The starting design is an 84-residue minibinder that lays its β-sheet across a mostly helical surface of the target, a CdiI immunity protein domain-containing protein from Streptomycetaceae. All structures and binding changes here are computed, and none is confirmed by experiment.

Target sequence: MDFDELERNLPAAVTLQEAYRAAFYMVEQYISLEEEPDEGLILLLHYLDSDPARWEDWLLSVQRGLKDPETVDPHR

Starting binder: NLPLYTIKIIVGEANGKIRVVVIAKSQRAVNEEEIKRIEEAADEVGREIQSILEDLGYEVVAELSSLYDKKTKKLRVYVFIVVQ

At the center, binder Tyr78 and Phe80 rest against target Leu43 and His46. Around them, binder Lys17, Arg19, Lys25 and Arg76 pair with acidic target side chains. Each step mutates the working design, meaning the best binder so far.

## Step 1

What happens when N15K and R76M are made together?

The result is a predicted loss. Binder Asn15, in a loop, hydrogen-bonds to target Asp57, while binder Arg76, on strand 4, forms a salt bridge with target Glu39. The variant cannot be placed reliably, and this step alone cannot separate the two mutations.

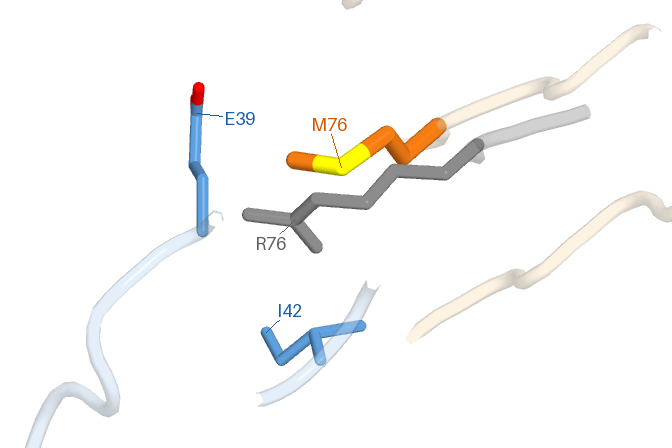
R76M beside target Glu39 and Ile42, with the old side chain gray, the new one orange and target residues blue. Throughout, dashed lines are the polar contacts of just the one model drawn; the description keeps to bonds found in a majority of the models.

## Step 2

How does Y78L fare on strand 4?

It brings a predicted loss. The binder's tyrosine lies against target Leu43 and His46. Leucine is hydrophobic but lacks the broad ring, so it may cover them less well, though its position is uncertain.

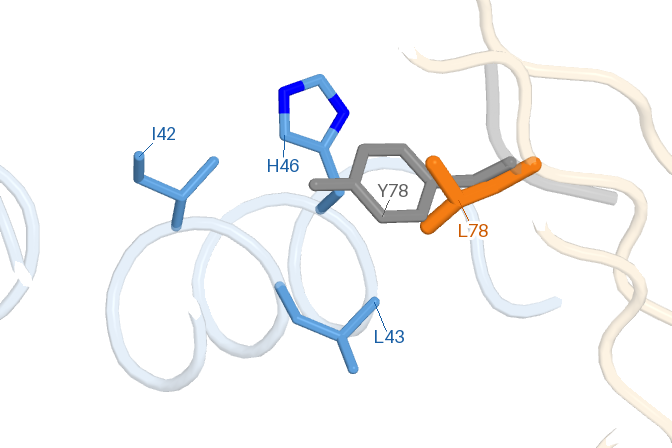
Y78L with target Ile42, Leu43 and His46.

## Step 3

And F80L, further along that strand?

A loss is predicted here too. Binder Phe80 spans target Leu43, His46, Tyr47, Ser50 and Asp51. No dependable arrangement emerges with leucine, which is probably too small to reach across this patch.

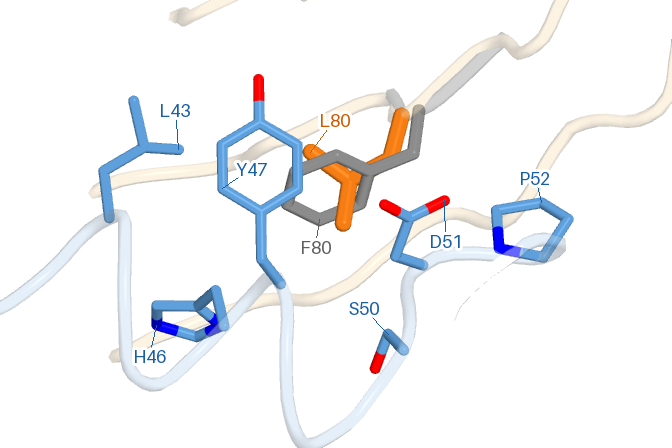
F80L among target Leu43, His46, Tyr47, Ser50, Asp51 and Pro52.

## Step 4

What does R76M do alone?

Predicted binding is about unchanged, and the working design keeps arginine. Methionine gives up the salt bridge to target Glu39 and the contact with target Ile42, forming nothing lasting in return. Those contacts seem dispensable, which points to N15K as the likely cost in step 1.

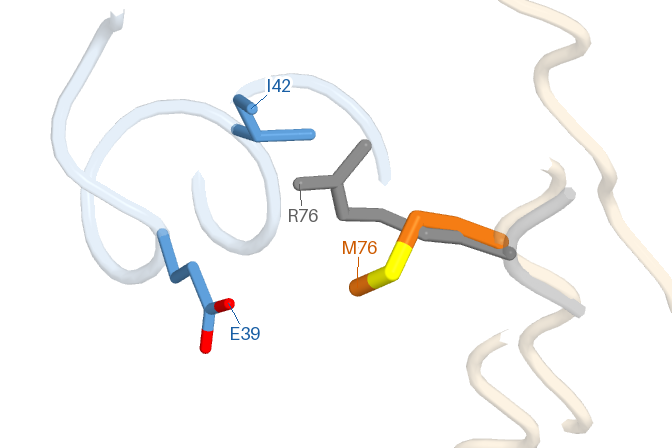
R76M near target Glu39 and Ile42.

## Step 5

What follows from R19N on strand 2?

The mutation gives a predicted loss. Binder Arg19 forms salt bridges with target Asp51 and Asp57. A short, neutral asparagine presumably cannot replace them, although the modelled complex is too uncertain to show what it does.

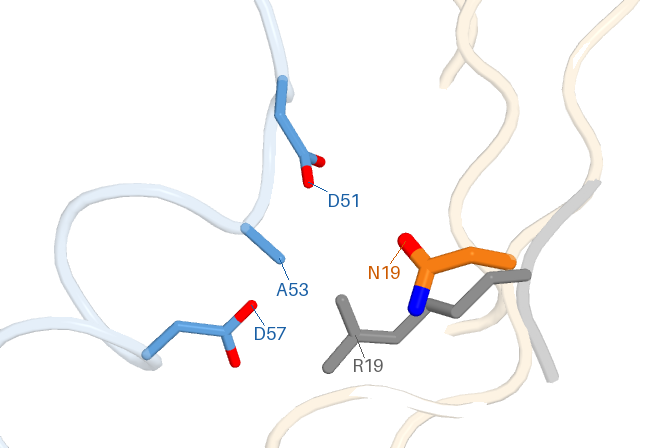
R19N overlaid on the earlier design's pose, with target Asp51, Ala53 and Asp57.

## Step 6

How does strand 3 respond to L67H?

With a predicted gain, so His67 joins the working design. The binder's leucine only grazes target Ile42 and His46, whereas histidine settles against His46. Closer contact between the two rings may explain the difference.

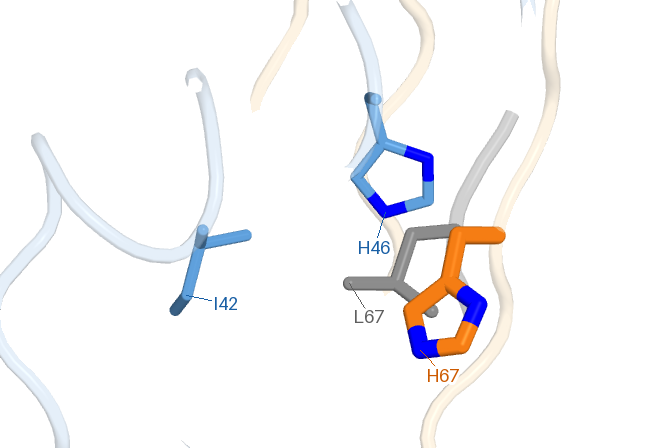
L67H next to target Ile42 and His46.

## Step 7

What comes of pairing N15G with E63Y?

Together they produce a predicted loss, with no trustworthy binding geometry. Glycine removes the side chain that meets target Asp57 and Leu60. On strand 3, tyrosine removes the charge that pairs binder Glu63 with target Arg54. Either could be responsible.

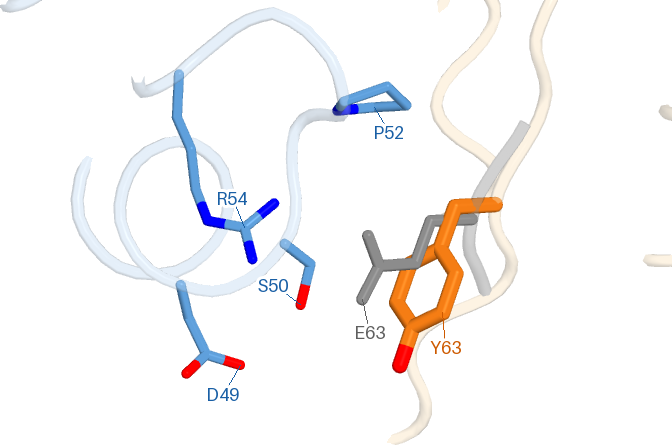
E63Y with target Asp49, Ser50, Pro52 and Arg54.

## Step 8

What about E63Q with V82H?

This pair also shows a predicted loss. Glutamine cannot keep the salt bridge to target Arg54, and histidine may crowd target Pro52 and Ala53, where binder Val82 fits from strand 4. With the variant's placement unresolved, both explanations are tentative.

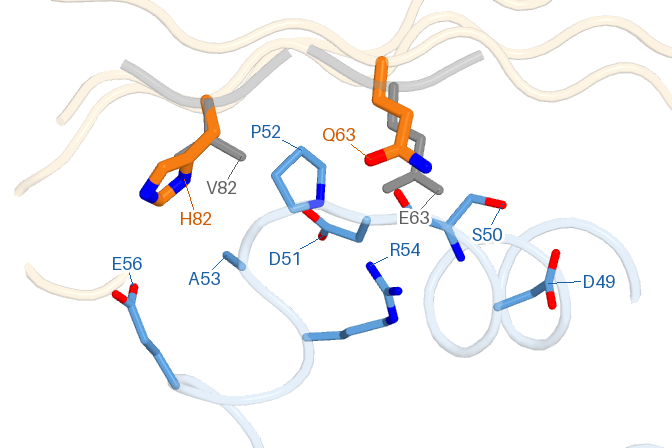
E63Q and V82H near target Pro52, Ala53, Arg54 and their neighbors.

## Step 9

What is the effect of F80D?

A large predicted loss results. Aspartate replaces the binder's central ring with a small negative group beside target Leu43, Tyr47 and Asp51. No clear pose is found, but lost packing plus charge repulsion could explain why it fares worse than leucine.

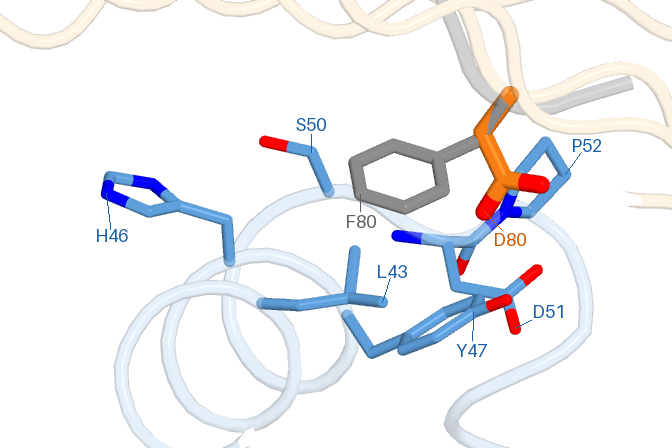
F80D overlaid on the earlier design's pose, with target Leu43, His46, Tyr47, Ser50, Asp51 and Pro52.

## Step 10

Where do I23M and R76H lead?

To a predicted loss and a poorly defined complex. Binder Ile23, on strand 2, touches target Leu43, and a flexible methionine may fit there less snugly. Histidine probably gives up the salt bridge to target Glu39, though step 4 suggests that alone costs little. Neither mutation is isolated.

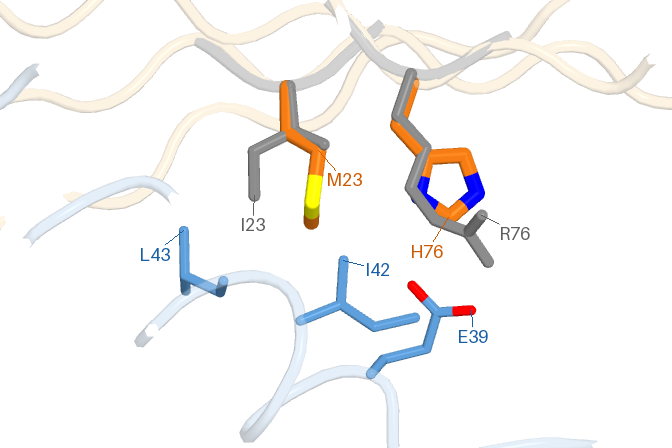
R76H and I23M overlaid on the earlier design's pose, with target Glu39, Ile42 and Leu43.

## Step 11

How do S65Y and H67Q behave on strand 3?

The prediction is a loss. Binder Ser65 hydrogen-bonds to target Ser50, and binder His67 leans on target His46. Tyrosine may be too bulky and glutamine lacks a ring, but there is no reliable structure to decide between these readings.

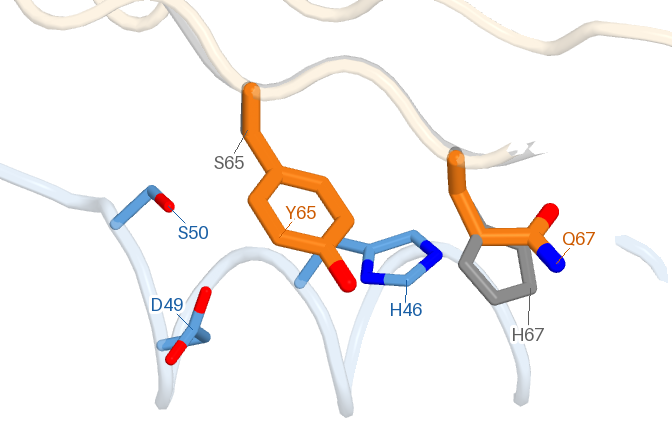
S65Y and H67Q facing target His46, Asp49 and Ser50.

## Step 12

What if R76Y accompanies Y78F?

The predicted gain is large, and both enter the working design. Binder Tyr76 lies against target Glu39 and Ile42, while binder Phe78 keeps target Leu43 and His46 and adds Ile42. Elsewhere, binder Lys8 gains a salt bridge to target Glu39, binder His67 a hydrogen bond to target His46, and binder Asp69 contact with target Pro37. The rings may seat the sheet better, but the credit belongs to the pair.

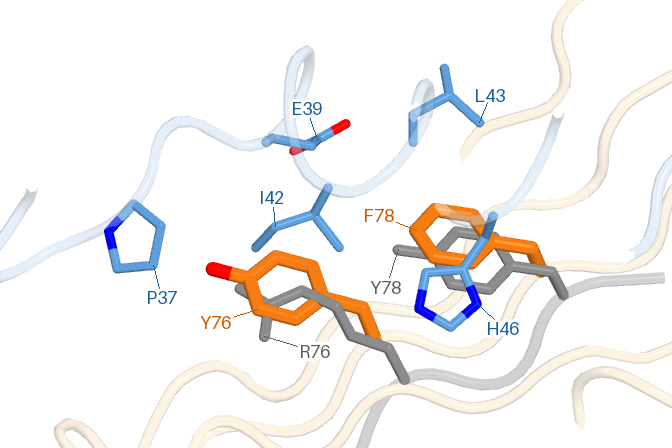
Y78F and R76Y with target Pro37, Glu39, Ile42, Leu43 and His46.

## Step 13

What do I10K and D69N change?

They yield a predicted gain and are carried forward. Binder Lys10, on strand 1, only brushes target Leu43, as isoleucine does. Binder position 69 trades contact with target Pro37 for a hydrogen bond to the backbone of target Glu35.

Binder Lys74 also gains a salt bridge to target Glu36, while binder Lys25, Lys71 and Thr72 lose links to target Glu39, Glu34 and Glu36, respectively. Both mutations make the binder more positive, which may suit this acidic surface.

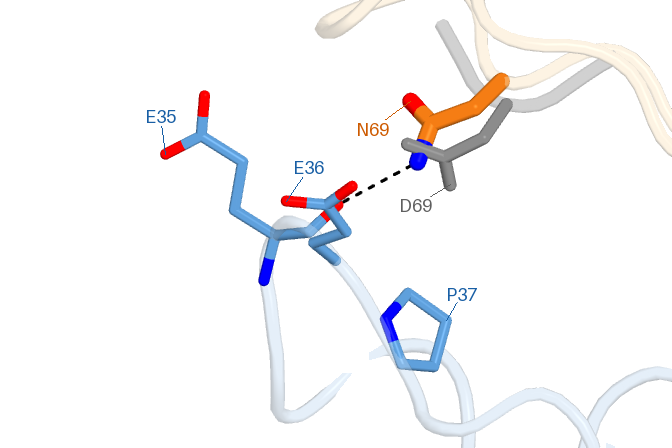
D69N beside target Glu35, Glu36 and Pro37.

## Step 14

How does F78V compare?

It causes a large predicted loss. Valine still touches target His46 but no longer reaches Ile42 or Leu43. Binder Ser65 and His67 lose hydrogen bonds, and new links from binder Lys25 and Tyr76 to target Glu39 do not compensate. As with leucine in step 2, the missing ring seems to matter.

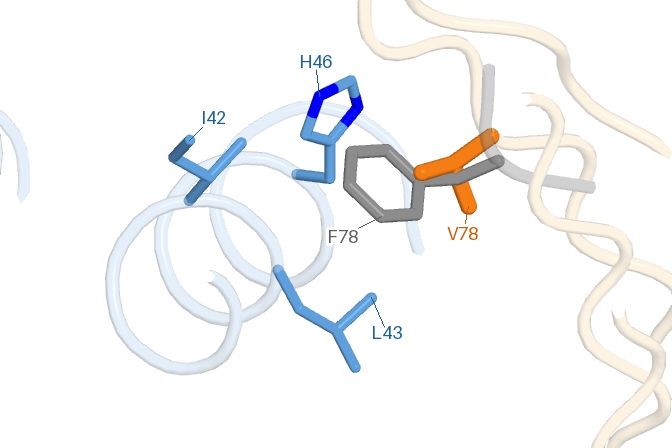
F78V against target Ile42, Leu43 and His46.

## Step 15

What does V61A do on strand 3?

Predicted binding stays about level, so valine remains. Alanine still touches target Pro52, suggesting that a smaller side chain is enough here.

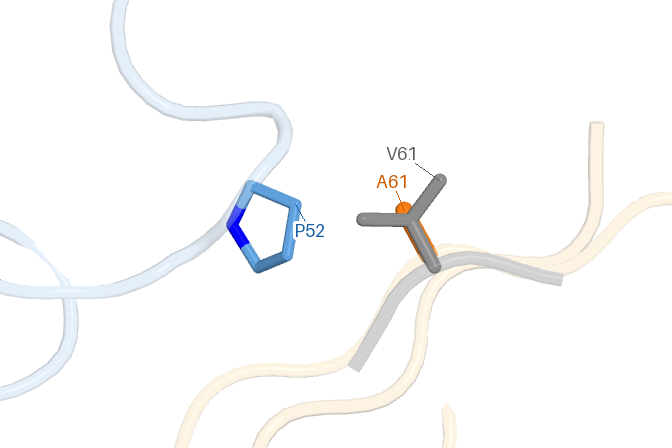
V61A beside target Pro52.

## Step 16

What results from K8Y plus E63Y?

A predicted loss follows. Binder Tyr8 touches and hydrogen-bonds to target Glu39 in place of a salt bridge. Binder Tyr63 keeps contact with target Ser50 and Pro52 but loses the bridge to target Arg54. Charge pairing seems to matter at one or both sites.

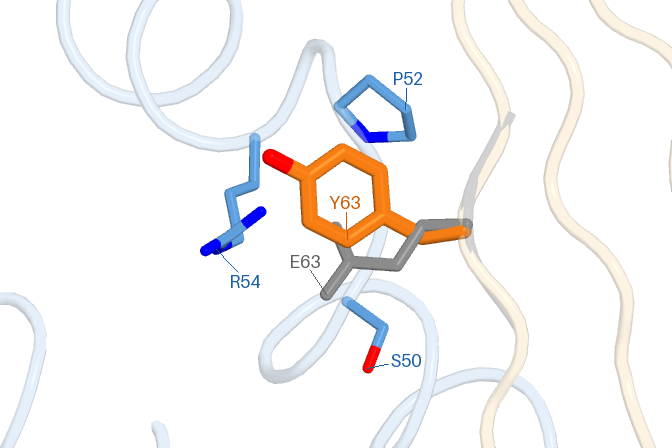
E63Y with target Ser50, Pro52 and Arg54.

## Step 17

How do H67L and K71G turn out?

They give a large predicted loss. Binder Leu67 keeps target Ile42 but loses both packing and hydrogen bonding with target His46. Glycine drops the binder loop's contact with target Glu35, although binder Thr72 regains target Glu36. Step 6 suggests that losing histidine contributes, but K71G may too.

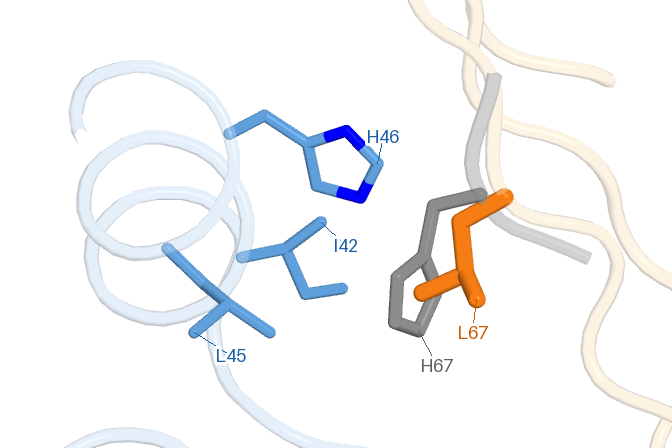
H67L near target Ile42, Leu45 and His46.

## The resulting design

The best design is that of step 13, carrying I10K, L67H, D69N, R76Y and Y78F. It has a confidently modelled interface and a large predicted gain over the start.

Final binder: NLPLYTIKIKVGEANGKIRVVVIAKSQRAVNEEEIKRIEEAADEVGREIQSILEDLGYEVVAELSSHYNKKTKKLYVFVFIVVQ

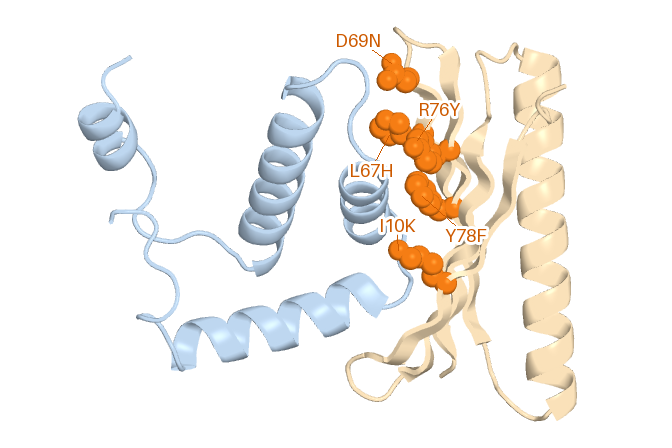
The final complex, with the target pale blue, the binder pale orange and side chains that differ from the start as orange spheres.

What does this target want from a binder?

The predictions favor an aromatic center, with binder Tyr76, Phe78 and Phe80 covering the target helix around Ile42, Leu43 and His46, and binder His67 meeting target His46. Around it, they favor complementary charges, most clearly binder Arg19 against target Asp51 and Asp57. Support for binder Lys8 and Glu63, and for the small polar Asn15, Ser65 and Asn69, comes only from paired mutations. Binder position 61 tolerates alanine, and position 76 needs no charge.

The predictions argue against smaller aliphatic side chains at binder positions 78 and 80, leucine at 67, and especially aspartate at 80.